A phenylalanine stands out from one helix of the target, an HTH cro/C1-type domain-containing protein from Bacillaceae, in a site that mixes hydrophobic, polar and charged side chains. The binder is an antibody Fv. Every structure and outcome here is a computed prediction, and none has been tested experimentally.

Target sequence: MVDNKLKELRLRRGISISELARRSGLNRVTISNIENKRVIPTLESAFAISRELETQIEVIFFEIGVNHDLLNGKVVTNQ

Starting design: VH: EVQLQQSGTVLARPGASVKMSCEASGYTITNHNIHWVKQRPGQGLEWIGAIYPGFGYISYIQKFKGKAKLTAVTSTTSVYMELSSLTNEDSAVYYCTLQVGPLYLAYWGQGTLVTVSA VL: EIVLTQSPVTLSVTPGDSVSLSCRASRDVDQYLHWFQQTSHESPRLLIKYASKLMSGIPSRFSGSGSGTDFTLSINSVETEDFGMYFCQQSFFTHQTFGGGTKLEIK

Co-folded model of the target and the binder:
Amino acid sequence: MVDNKLKELRLRRGISISELARRSGLNRVTISNIENKRVIPTLESAFAISRELETQIEVIFFEIGVNHDLLNGKVVTNQ
Amino acid sequence: EVQLQQSGTVLARPGASVKMSCEASGYTITNHNIHWVKQRPGQGLEWIGAIYPGFGYISYIQKFKGKAKLTAVTSTTSVYMELSSLTNEDSAVYYCTLQVGPLYLAYWGQGTLVTVSA
Amino acid sequence: EIVLTQSPVTLSVTPGDSVSLSCRASRDVDQYLHWFQQTSHESPRLLIKYASKLMSGIPSRFSGSGSGTDFTLSINSVETEDFGMYFCQQSFFTHQTFGGGTKLEIK
Repeated sequence: MVDNKLKELRLRRGISISELARRSGLNRVTISNIENKRVIPTLESAFAISRELETQIEVIFFEIGVNHDLLNGKVVTNQ
Repeated sequence: EVQLQQSGTVLARPGASVKMSCEASGYTITNHNIHWVKQRPGQGLEWIGAIYPGFGYISYIQKFKGKAKLTAVTSTTSVYMELSSLTNEDSAVYYCTLQVGPLYLAYWGQGTLVTVSA
Repeated sequence: EIVLTQSPVTLSVTPGDSVSLSCRASRDVDQYLHWFQQTSHESPRLLIKYASKLMSGIPSRFSGSGSGTDFTLSINSVETEDFGMYFCQQSFFTHQTFGGGTKLEIK
């Protein structure tokens, strides 16, 4: 399950939904639905948001229930 | 065991270009990020950029846009960095490193030494 | 533009001493701060991820703390193999950065 802290990070920057929409090329409804967790963004939308917030995509959008610490010292080839 | 093997030492003249490689063994890198880091002698570490081979997505710090070019071939264990218009300031060890999980750099190559001299 | 300022630049100690190394970020990076060790002529080695999570295989004398802008790497009872450079690195922002480093050297 993919979760996000887009609303928190947007508000921390003092950016309105309308302003983020304008900068990212996404419509306001899409951003509202993403930050309220009604939809999971496309990869393109996630990168656009990441670029405009200057924040690593994995800081904004992350998986719940996947324990990356179990990959300690080893890399999973099949993701 | 994941290992990152980098190409060998490069001696170059000012104005030339160099292309170096980073090859992962025991791992297919198409689904993970490879980062590149510069270290001049006696200096700290400087992040250059990263490539997401499976997505074809590439990010550079502004200083290295136009200087560095990251590439990968789909379904390969190798990524490449090309440095252009070399100057003495480009003399450094260049590391590739593999991002594991979100946001940490667990595996490092041995480094490629680039020496630029007139 | 995010700057990581490490202090002290050089720390001279005797084996057995306990030390703390500081990393201060110019902007809030939450817990996305990592610590690396680099001994002479070797690649950096990840010691601690996410400010405080010790990597597997790293001795328990290493620990990390902090969040936001102030971070500390602690070494309890320094051993001879610990001498070298220590760098902090942030991964919160798209343009990642390293601190300038702290050299841990024998007195």

Numbering runs sequentially along each chain. Binder residues are marked heavy or light, and all others belong to the target. At the start, heavy Y52 and heavy Y57 lie against that phenylalanine, F47, while the two CDR3 loops meet the target's stretch from E54 to V59. Each round mutates the running best, initially the starting design, and is compared with it.

## Round 1: Light position 96

Can light Q96D be regarded as beneficial for predicted engagement of the target?

Result: No, it is predicted to be highly detrimental. The CDR-L3 glutamine only grazes the target's Q56, whereas aspartate hydrogen-bonds to it, as does the backbone of light F93. However, the binder shifts and light D30 loses its salt bridge to R12. That rearrangement may cost more than the new bonds return in this background. The starting design stays.

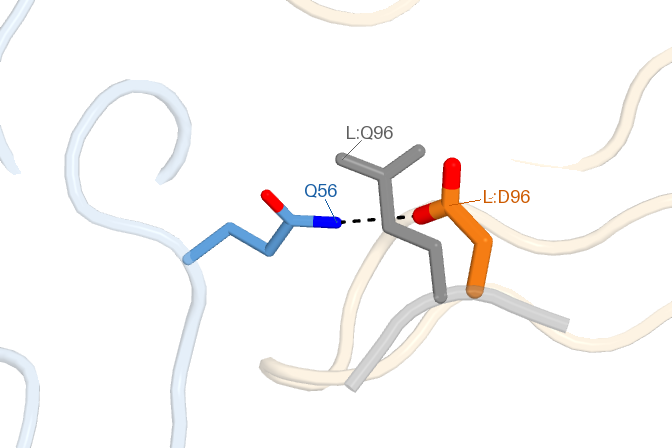
Light Q96D beside the target's Q56, with the old side chain gray, the new one orange and target residues blue. Only one of the repeated predictions is pictured each time, with dashes for its possible hydrogen bonds; the text goes by what most predictions agree on, which may be fewer bonds.

## Round 2: Heavy 32, light 32 and light 92

Assuming a variant with heavy H32Y, light Y32F and light F92A were built, would it be expected to beat the running best at binding?

Result: Probably not; it would fall far short. No reliable binding arrangement emerges. Before mutation, heavy H32 has no stable contact, light Y32 rests against V59, and light F92 covers L9, T55 and V59. Removing that last ring is a plausible cause, but the three mutations cannot be separated, and none is kept.

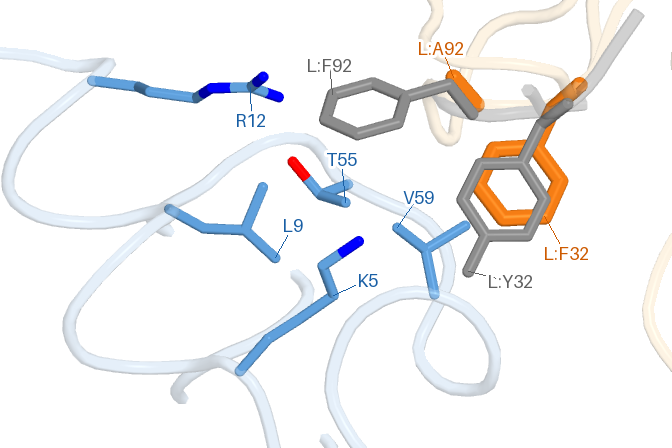
Light F92A and light Y32F with the target's K5, L9, R12, T55 and V59.

## Round 3: Heavy 33, heavy 52 and light 96

Is the variant with heavy N33H, heavy Y52F and light Q96D a weaker or stronger partner for the target?

Result: Stronger, the prediction suggests. In CDR-H1, asparagine hardly reaches E58, but histidine hydrogen-bonds to it and also lies against F47. In CDR-H2, heavy F52 keeps the F47 contact while giving up tyrosine's bond to E58. Light D96 and the light F93 backbone again bond to Q56. As the binder shifts, heavy F55 reaches E44 and light Y32 bonds to K5.

Histidine can offer both a flat ring and a hydrogen-bond donor, which may suit neighbouring aromatic and acidic target residues. The gain belongs to the combination, although it includes a mutation that fares badly alone. All three are carried forward.

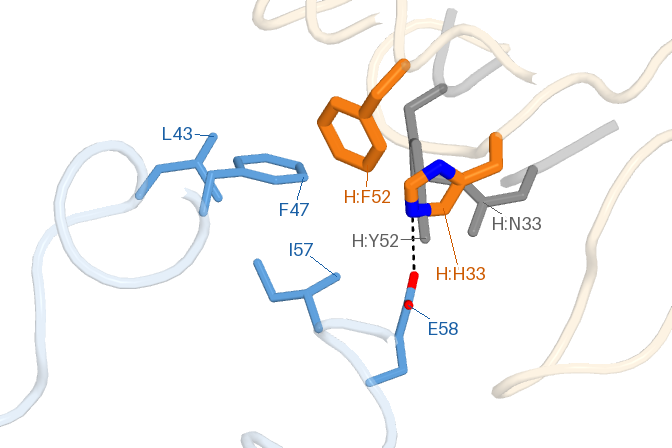
Heavy Y52F and heavy N33H with the target's L43, F47, I57 and E58.

## Round 4: Light position 93

Is light F93D predicted to be affinity-enhancing, affinity-reducing or affinity-neutral?

Result: Sharply affinity-reducing, as modelled. Light F93 bonds to Q56 through its backbone, which aspartate could in principle do too, yet the variant finds no dependable placement on the target. A negative charge near E54, or a change in the shape of CDR-L3, might be responsible. Phenylalanine stays.

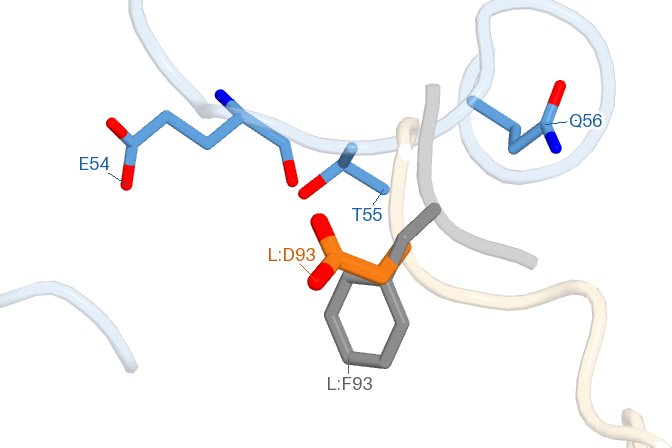
Light F93D with the target's E54, T55 and Q56.

## Round 5: Light position 92

Can light F92N be counted as helpful for modelled engagement of the target?

Result: No, it is expected to be very harmful. Asparagine preserves the backbone-to-backbone bond with Q56 but loses the ring's contacts with L9, T55 and V59. The binder moves, gaining a salt bridge from light D30 to K5 and losing the light F93 bond to Q56. A small polar side chain apparently cannot cover this largely hydrophobic patch. The running best is unchanged.

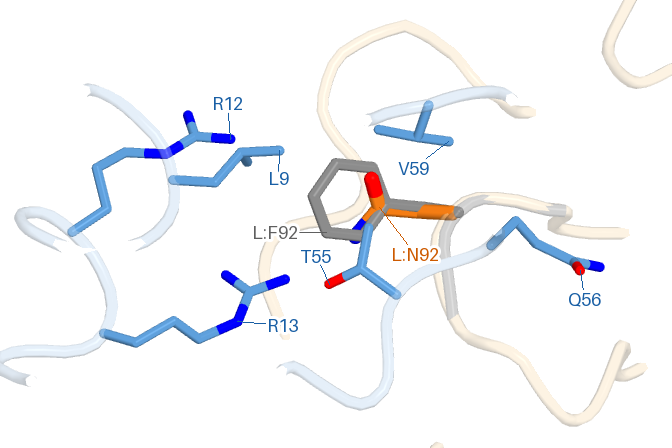
Light F92N with the target's L9, R12, R13, T55, Q56 and V59.

## Round 6: Light position 31

If the light Q31E variant were made, would it be expected to outdo the running best at binding?

Result: Most likely, yes. Neither glutamine nor glutamate at this CDR-L1 position holds a lasting contact with the target, so the contacts do not explain the gain. The added negative charge could act indirectly, but that is conjecture. Light E31 joins the running best.

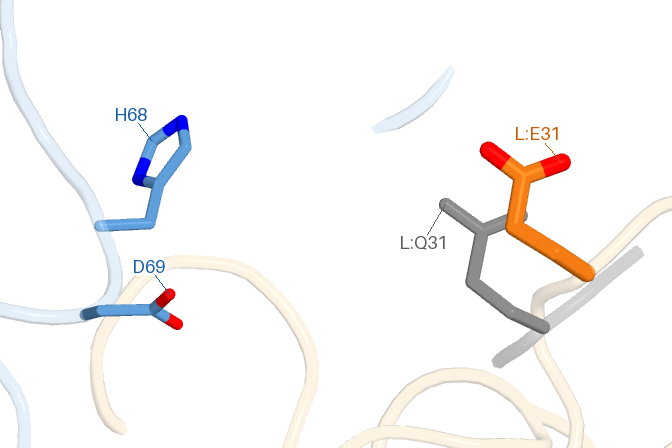
Light Q31E with the target's H68 and D69.

## Round 7: Light position 52

Does light S52N make a weaker or stronger partner for the target?

Result: Apparently neither; predicted binding is about the same. This CDR-L2 position makes no steady contact before or after, so exchanging small polar side chains probably leaves the interface undisturbed. Serine is retained.

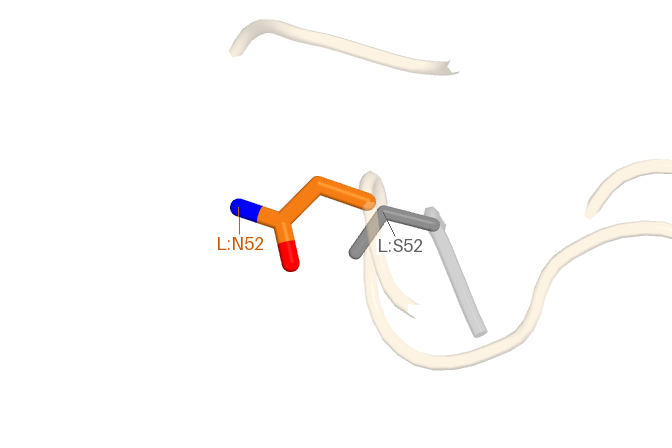
Light S52N, with no target residue near enough to draw.

## Round 8: Heavy position 103

How should heavy L103G be categorised: affinity-enhancing, affinity-reducing or affinity-neutral?

Result: Affinity-reducing, by prediction. The CDR-H3 leucine nestles against Q56, E58 and V59, while glycine merely brushes Q56. The shifted binder gains hydrogen bonds from heavy Y104 to the H68 backbone and from the light S91 backbone to Q56, but light F92 loses touch with R12. The new bonds seem unable to replace leucine's close fit, so leucine stays.

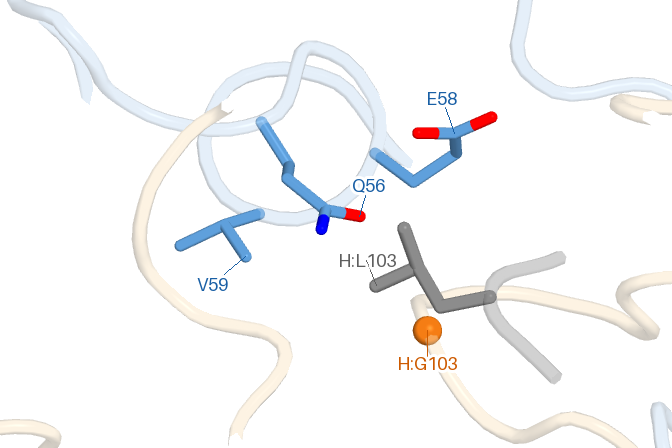
Heavy L103G with the target's Q56, E58 and V59.

## Round 9: Light position 92

Can light F92Y be regarded as beneficial for computed engagement of the target?

Result: No, it is predicted to be detrimental. Tyrosine keeps the contacts with L9, T55 and V59 and the backbone bond to Q56, but hydrogen-bonds to R12 where phenylalanine rests against it. The penalty is milder than for asparagine, consistent with the ring being valuable and added polarity being unwelcome. Light F92 remains.

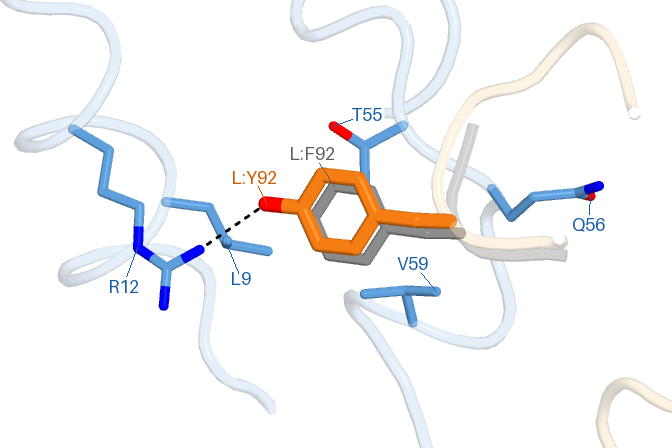
Light F92Y with the target's L9, R12, T55, Q56 and V59.

## Round 10: Light position 95

Assuming the light H95V variant were built, would it be expected to bind better than the running best?

Result: Yes, most likely. Neither side chain has a persistent target contact, but the binder repositions. Heavy Q99 now hydrogen-bonds to Q56, while light F93 and light D96 let go of it. Valine may alter how CDR-L3 sits and thereby favor this arrangement, though the contacts alone do not establish why it is better. Light V95 is carried forward.

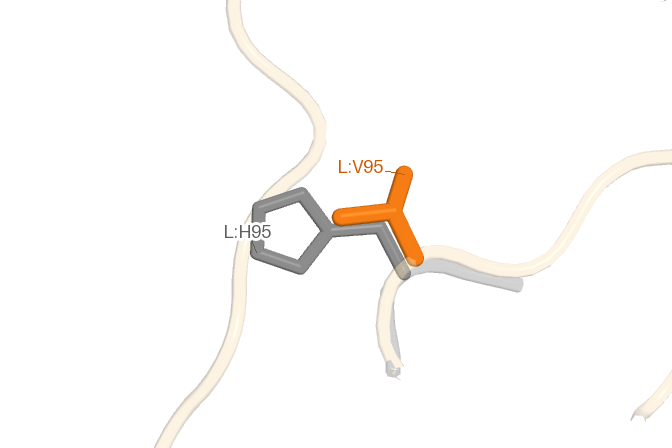
Light H95V, with no target residue close enough to show.

## Round 11: Heavy 32, 35 and 101

Is the variant with heavy H32M, heavy H35Q and heavy G101L a weaker or stronger partner?

Result: Much weaker, it appears from the prediction. None of the new side chains engages the target steadily, and the faint contacts of heavy H32 with L71 and heavy G101 with H68 disappear. As the binder moves, heavy H33 leaves F47, heavy F55 leaves E44 and heavy P102 leaves E58, although light S91, F93 and D96 gain bonds to Q56. The heavy chain seems to be unseated, but no single mutation can be blamed. All are discarded.

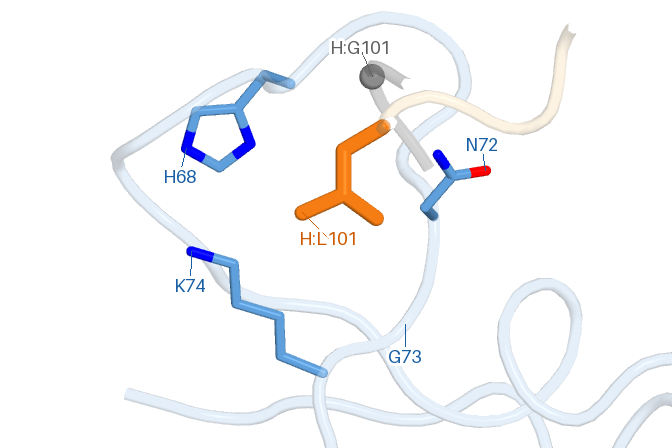
Heavy G101L with the target's H68, N72, G73 and K74.

## Round 12: Heavy 27, heavy 103 and light 93

Taken together, are heavy Y27M, heavy L103V and light F93L affinity-enhancing, affinity-reducing or affinity-neutral?

Result: Strongly affinity-reducing in the model. Methionine loses heavy Y27's contact with L71. The shorter heavy V103 still meets E58 but no longer Q56 or V59, while light L93 skims E54, T55 and Q56 just as phenylalanine does. Heavy Y104 also loses its bond to D69, and light D28 loses its backbone bond and close fit with R12. Reduced hydrophobic contact is a reasonable explanation, though individual effects are unresolved. None is kept.

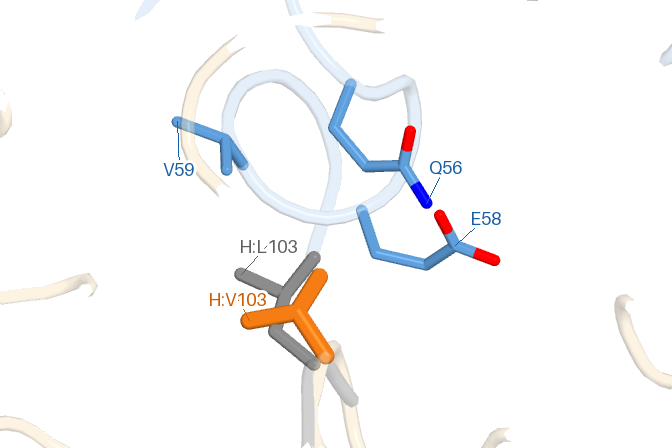
Heavy L103V with the target's Q56, E58 and V59.

## Round 13: Heavy 55, heavy 98 and light 28

Can heavy F55L, heavy L98Y and light D28T together be considered beneficial for predicted engagement?

Result: No, they are predicted to be inconsequential overall. Heavy L55 covers L43, E44 and F47 as phenylalanine does, and heavy F52 gains contact with L43. Heavy Y98 loses leucine's contact with L71. Light T28 only grazes R12, giving up aspartate's salt bridge and backbone bond, and light F92 also slips off R12. These contacts may be dispensable, or gains and losses may cancel. The running best stands.

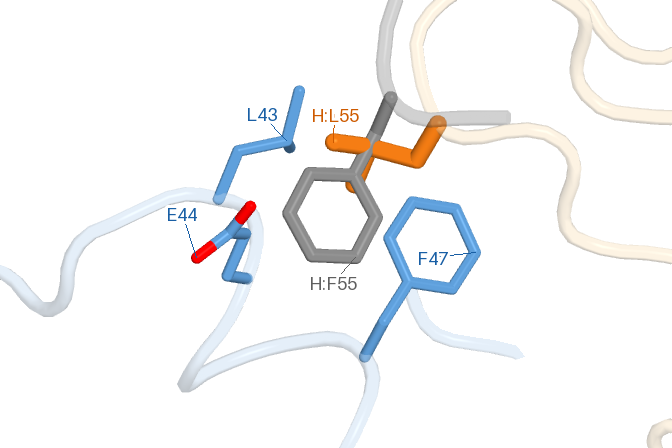
Heavy F55L with the target's L43, E44 and F47.

## Round 14: Light position 32

Were the light Y32R variant built, would it be expected to beat the running best at binding?

Result: Probably not; it would trail by a wide margin. The CDR-L1 tyrosine bonds to K5 and leans on V59. Arginine does neither and brings a positive charge close to K5, where repulsion is likely. Heavy H33 also loses F47, and Q56 bonds to light F93 and light D96 instead of heavy Q99. Tyrosine is retained.

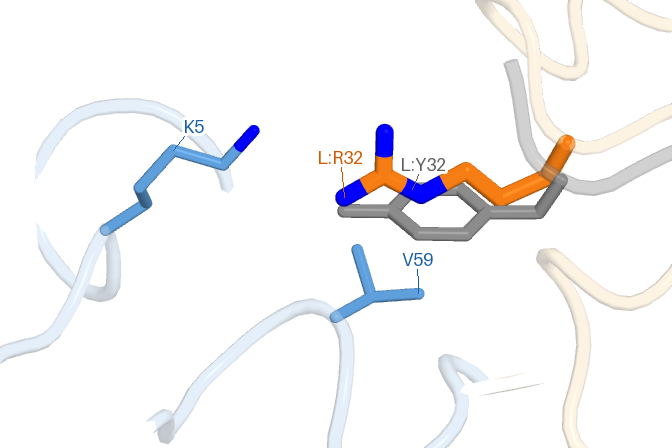
Light Y32R with the target's K5 and V59.

## Round 15: Light position 91

Is the light S91A variant a weaker or stronger partner for the target?

Result: Weaker, according to the prediction. Serine and alanine both sit at the fringe of Q56 and V59, so direct contacts explain little. The binder shifts, Q56 trades heavy Q99 for the light F93 backbone, and light D28 loses its close fit against R12. The serine hydroxyl may help position CDR-L3. Serine stays.

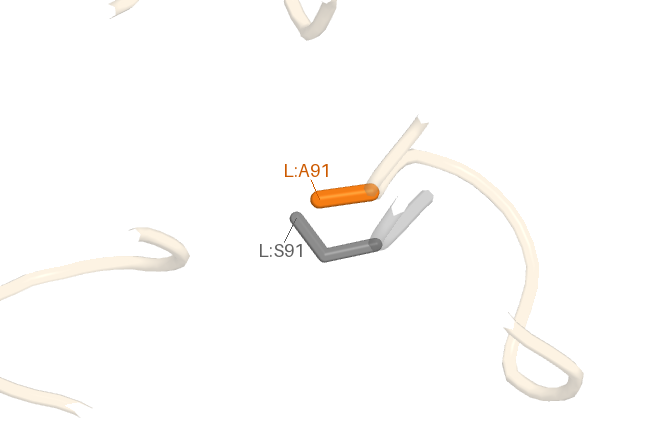
Light S91A, with no target residue within drawing range.

## Round 16: Heavy position 102

Which category fits heavy P102G: affinity-enhancing, affinity-reducing or affinity-neutral?

Result: Affinity-neutral, as computed. Proline lies against E58, whereas glycine has no regular contact, and the binder shifts with little consequence. This CDR-H3 position seems to contribute less than its neighbour, heavy L103. The running best keeps proline.

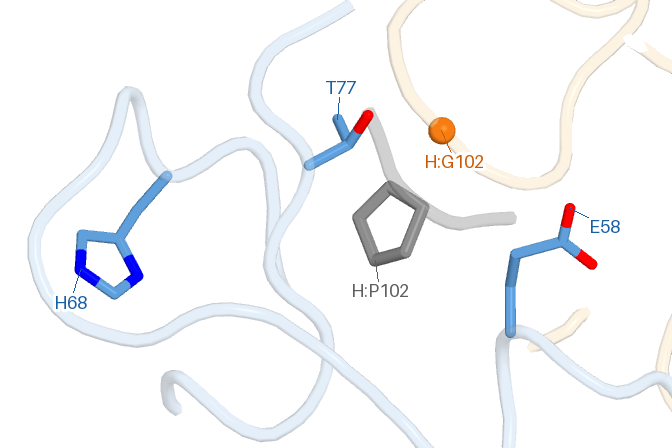
Heavy P102G with the target's E58, H68 and T77.

## Round 17: Heavy position 33

Can heavy H33L be regarded as beneficial for modelled engagement of the target?

Result: No, it is expected to be detrimental. Leucine loses histidine's contact with F47 and its bond to E58, and only brushes Q56. In the shifted complex, heavy F52 reaches L43, and the backbones of heavy L103 and light F93 bond to E58 and Q56 respectively. Meanwhile heavy Q99 releases Q56, heavy Y104 releases D69, and light D28 fits less closely against R12. Hydrophobic bulk alone appears insufficient here, and histidine stays.

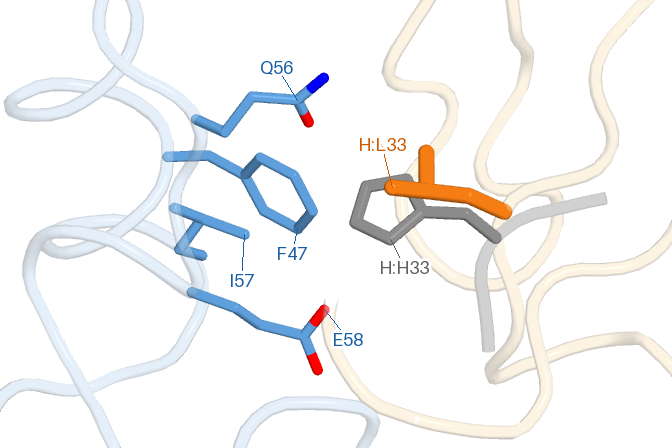
Heavy H33L with the target's F47, Q56, I57 and E58.

## Round 18: Heavy position 33

Assuming the heavy H33N variant were built, would it be expected to surpass the running best at binding?

Result: Probably not; it would fall far behind. Restoring the original asparagine removes the contacts with F47 and E58. The binder moves, losing heavy F55's contact with E44, heavy Q99's bond to Q56 and light D28's backbone bond to R12. A salt bridge from light D30 to K5 and a light F93 backbone bond to Q56 appear but do not compensate. This reversal isolates histidine's value in the current background, and with round 17 it suggests that both ring and hydrogen bonding matter. Heavy H33 is kept.

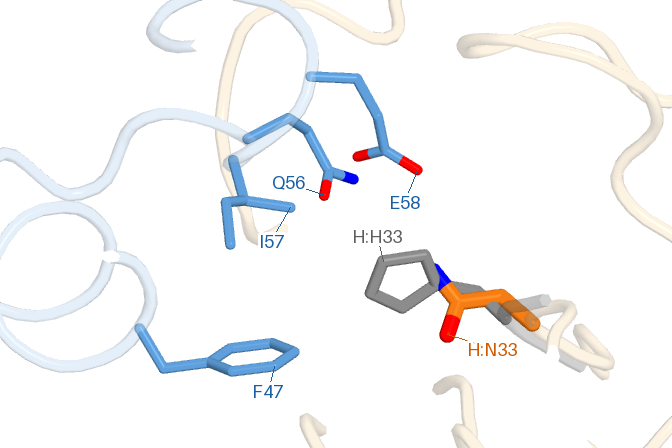
Heavy H33N with the target's F47, Q56, I57 and E58.

## The overall best

The best design is the one from round 10, carrying heavy N33H and Y52F with light Q31E, H95V and Q96D. It is predicted to bind far better than the starting design, and its interface is modelled with confidence.

Final design: VH: EVQLQQSGTVLARPGASVKMSCEASGYTITNHHIHWVKQRPGQGLEWIGAIFPGFGYISYIQKFKGKAKLTAVTSTTSVYMELSSLTNEDSAVYYCTLQVGPLYLAYWGQGTLVTVSA VL: EIVLTQSPVTLSVTPGDSVSLSCRASRDVDEYLHWFQQTSHESPRLLIKYASKLMSGIPSRFSGSGSGTDFTLSINSVETEDFGMYFCQQSFFTVDTFGGGTKLEIK

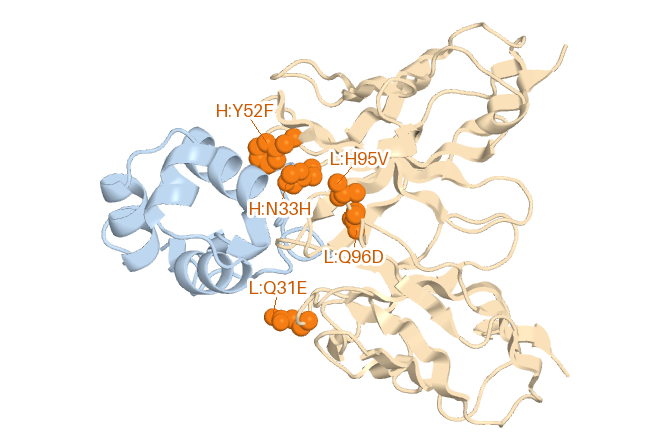
The whole final complex, with the target pale blue, the binder pale orange and side chains that differ from the start as orange spheres.

## What this target wants

Around the target's F47 and E58, the predictions favor histidine at heavy 33, able to meet the ring and bond to the acid. Heavy F52, F55 and Y57 surround F47, although leucine at heavy 55 is tolerated in one combination. Heavy 103 does best with leucine spanning Q56, E58 and V59.

On the light chain, they favor phenylalanine at 92 over the L9, T55 and V59 patch, and tyrosine at 32 between K5 and V59. Light E31 and light V95 help without direct contact, and light S91 is worth preserving. The best design also joins the backbones of light F92 and T94 to Q56 and E54, forms salt bridges to R12 and D69, and rests heavy-chain side chains against L71, though these features are not individually tested.

The predictions argue against shrinking heavy 103, adding polarity at light 92, putting aspartate at light 93 or placing a positive charge beside K5. Extra hydrogen bonds to Q56 accompany many weaker variants, so they appear to be a poor trade for a close fit against F47 and V59.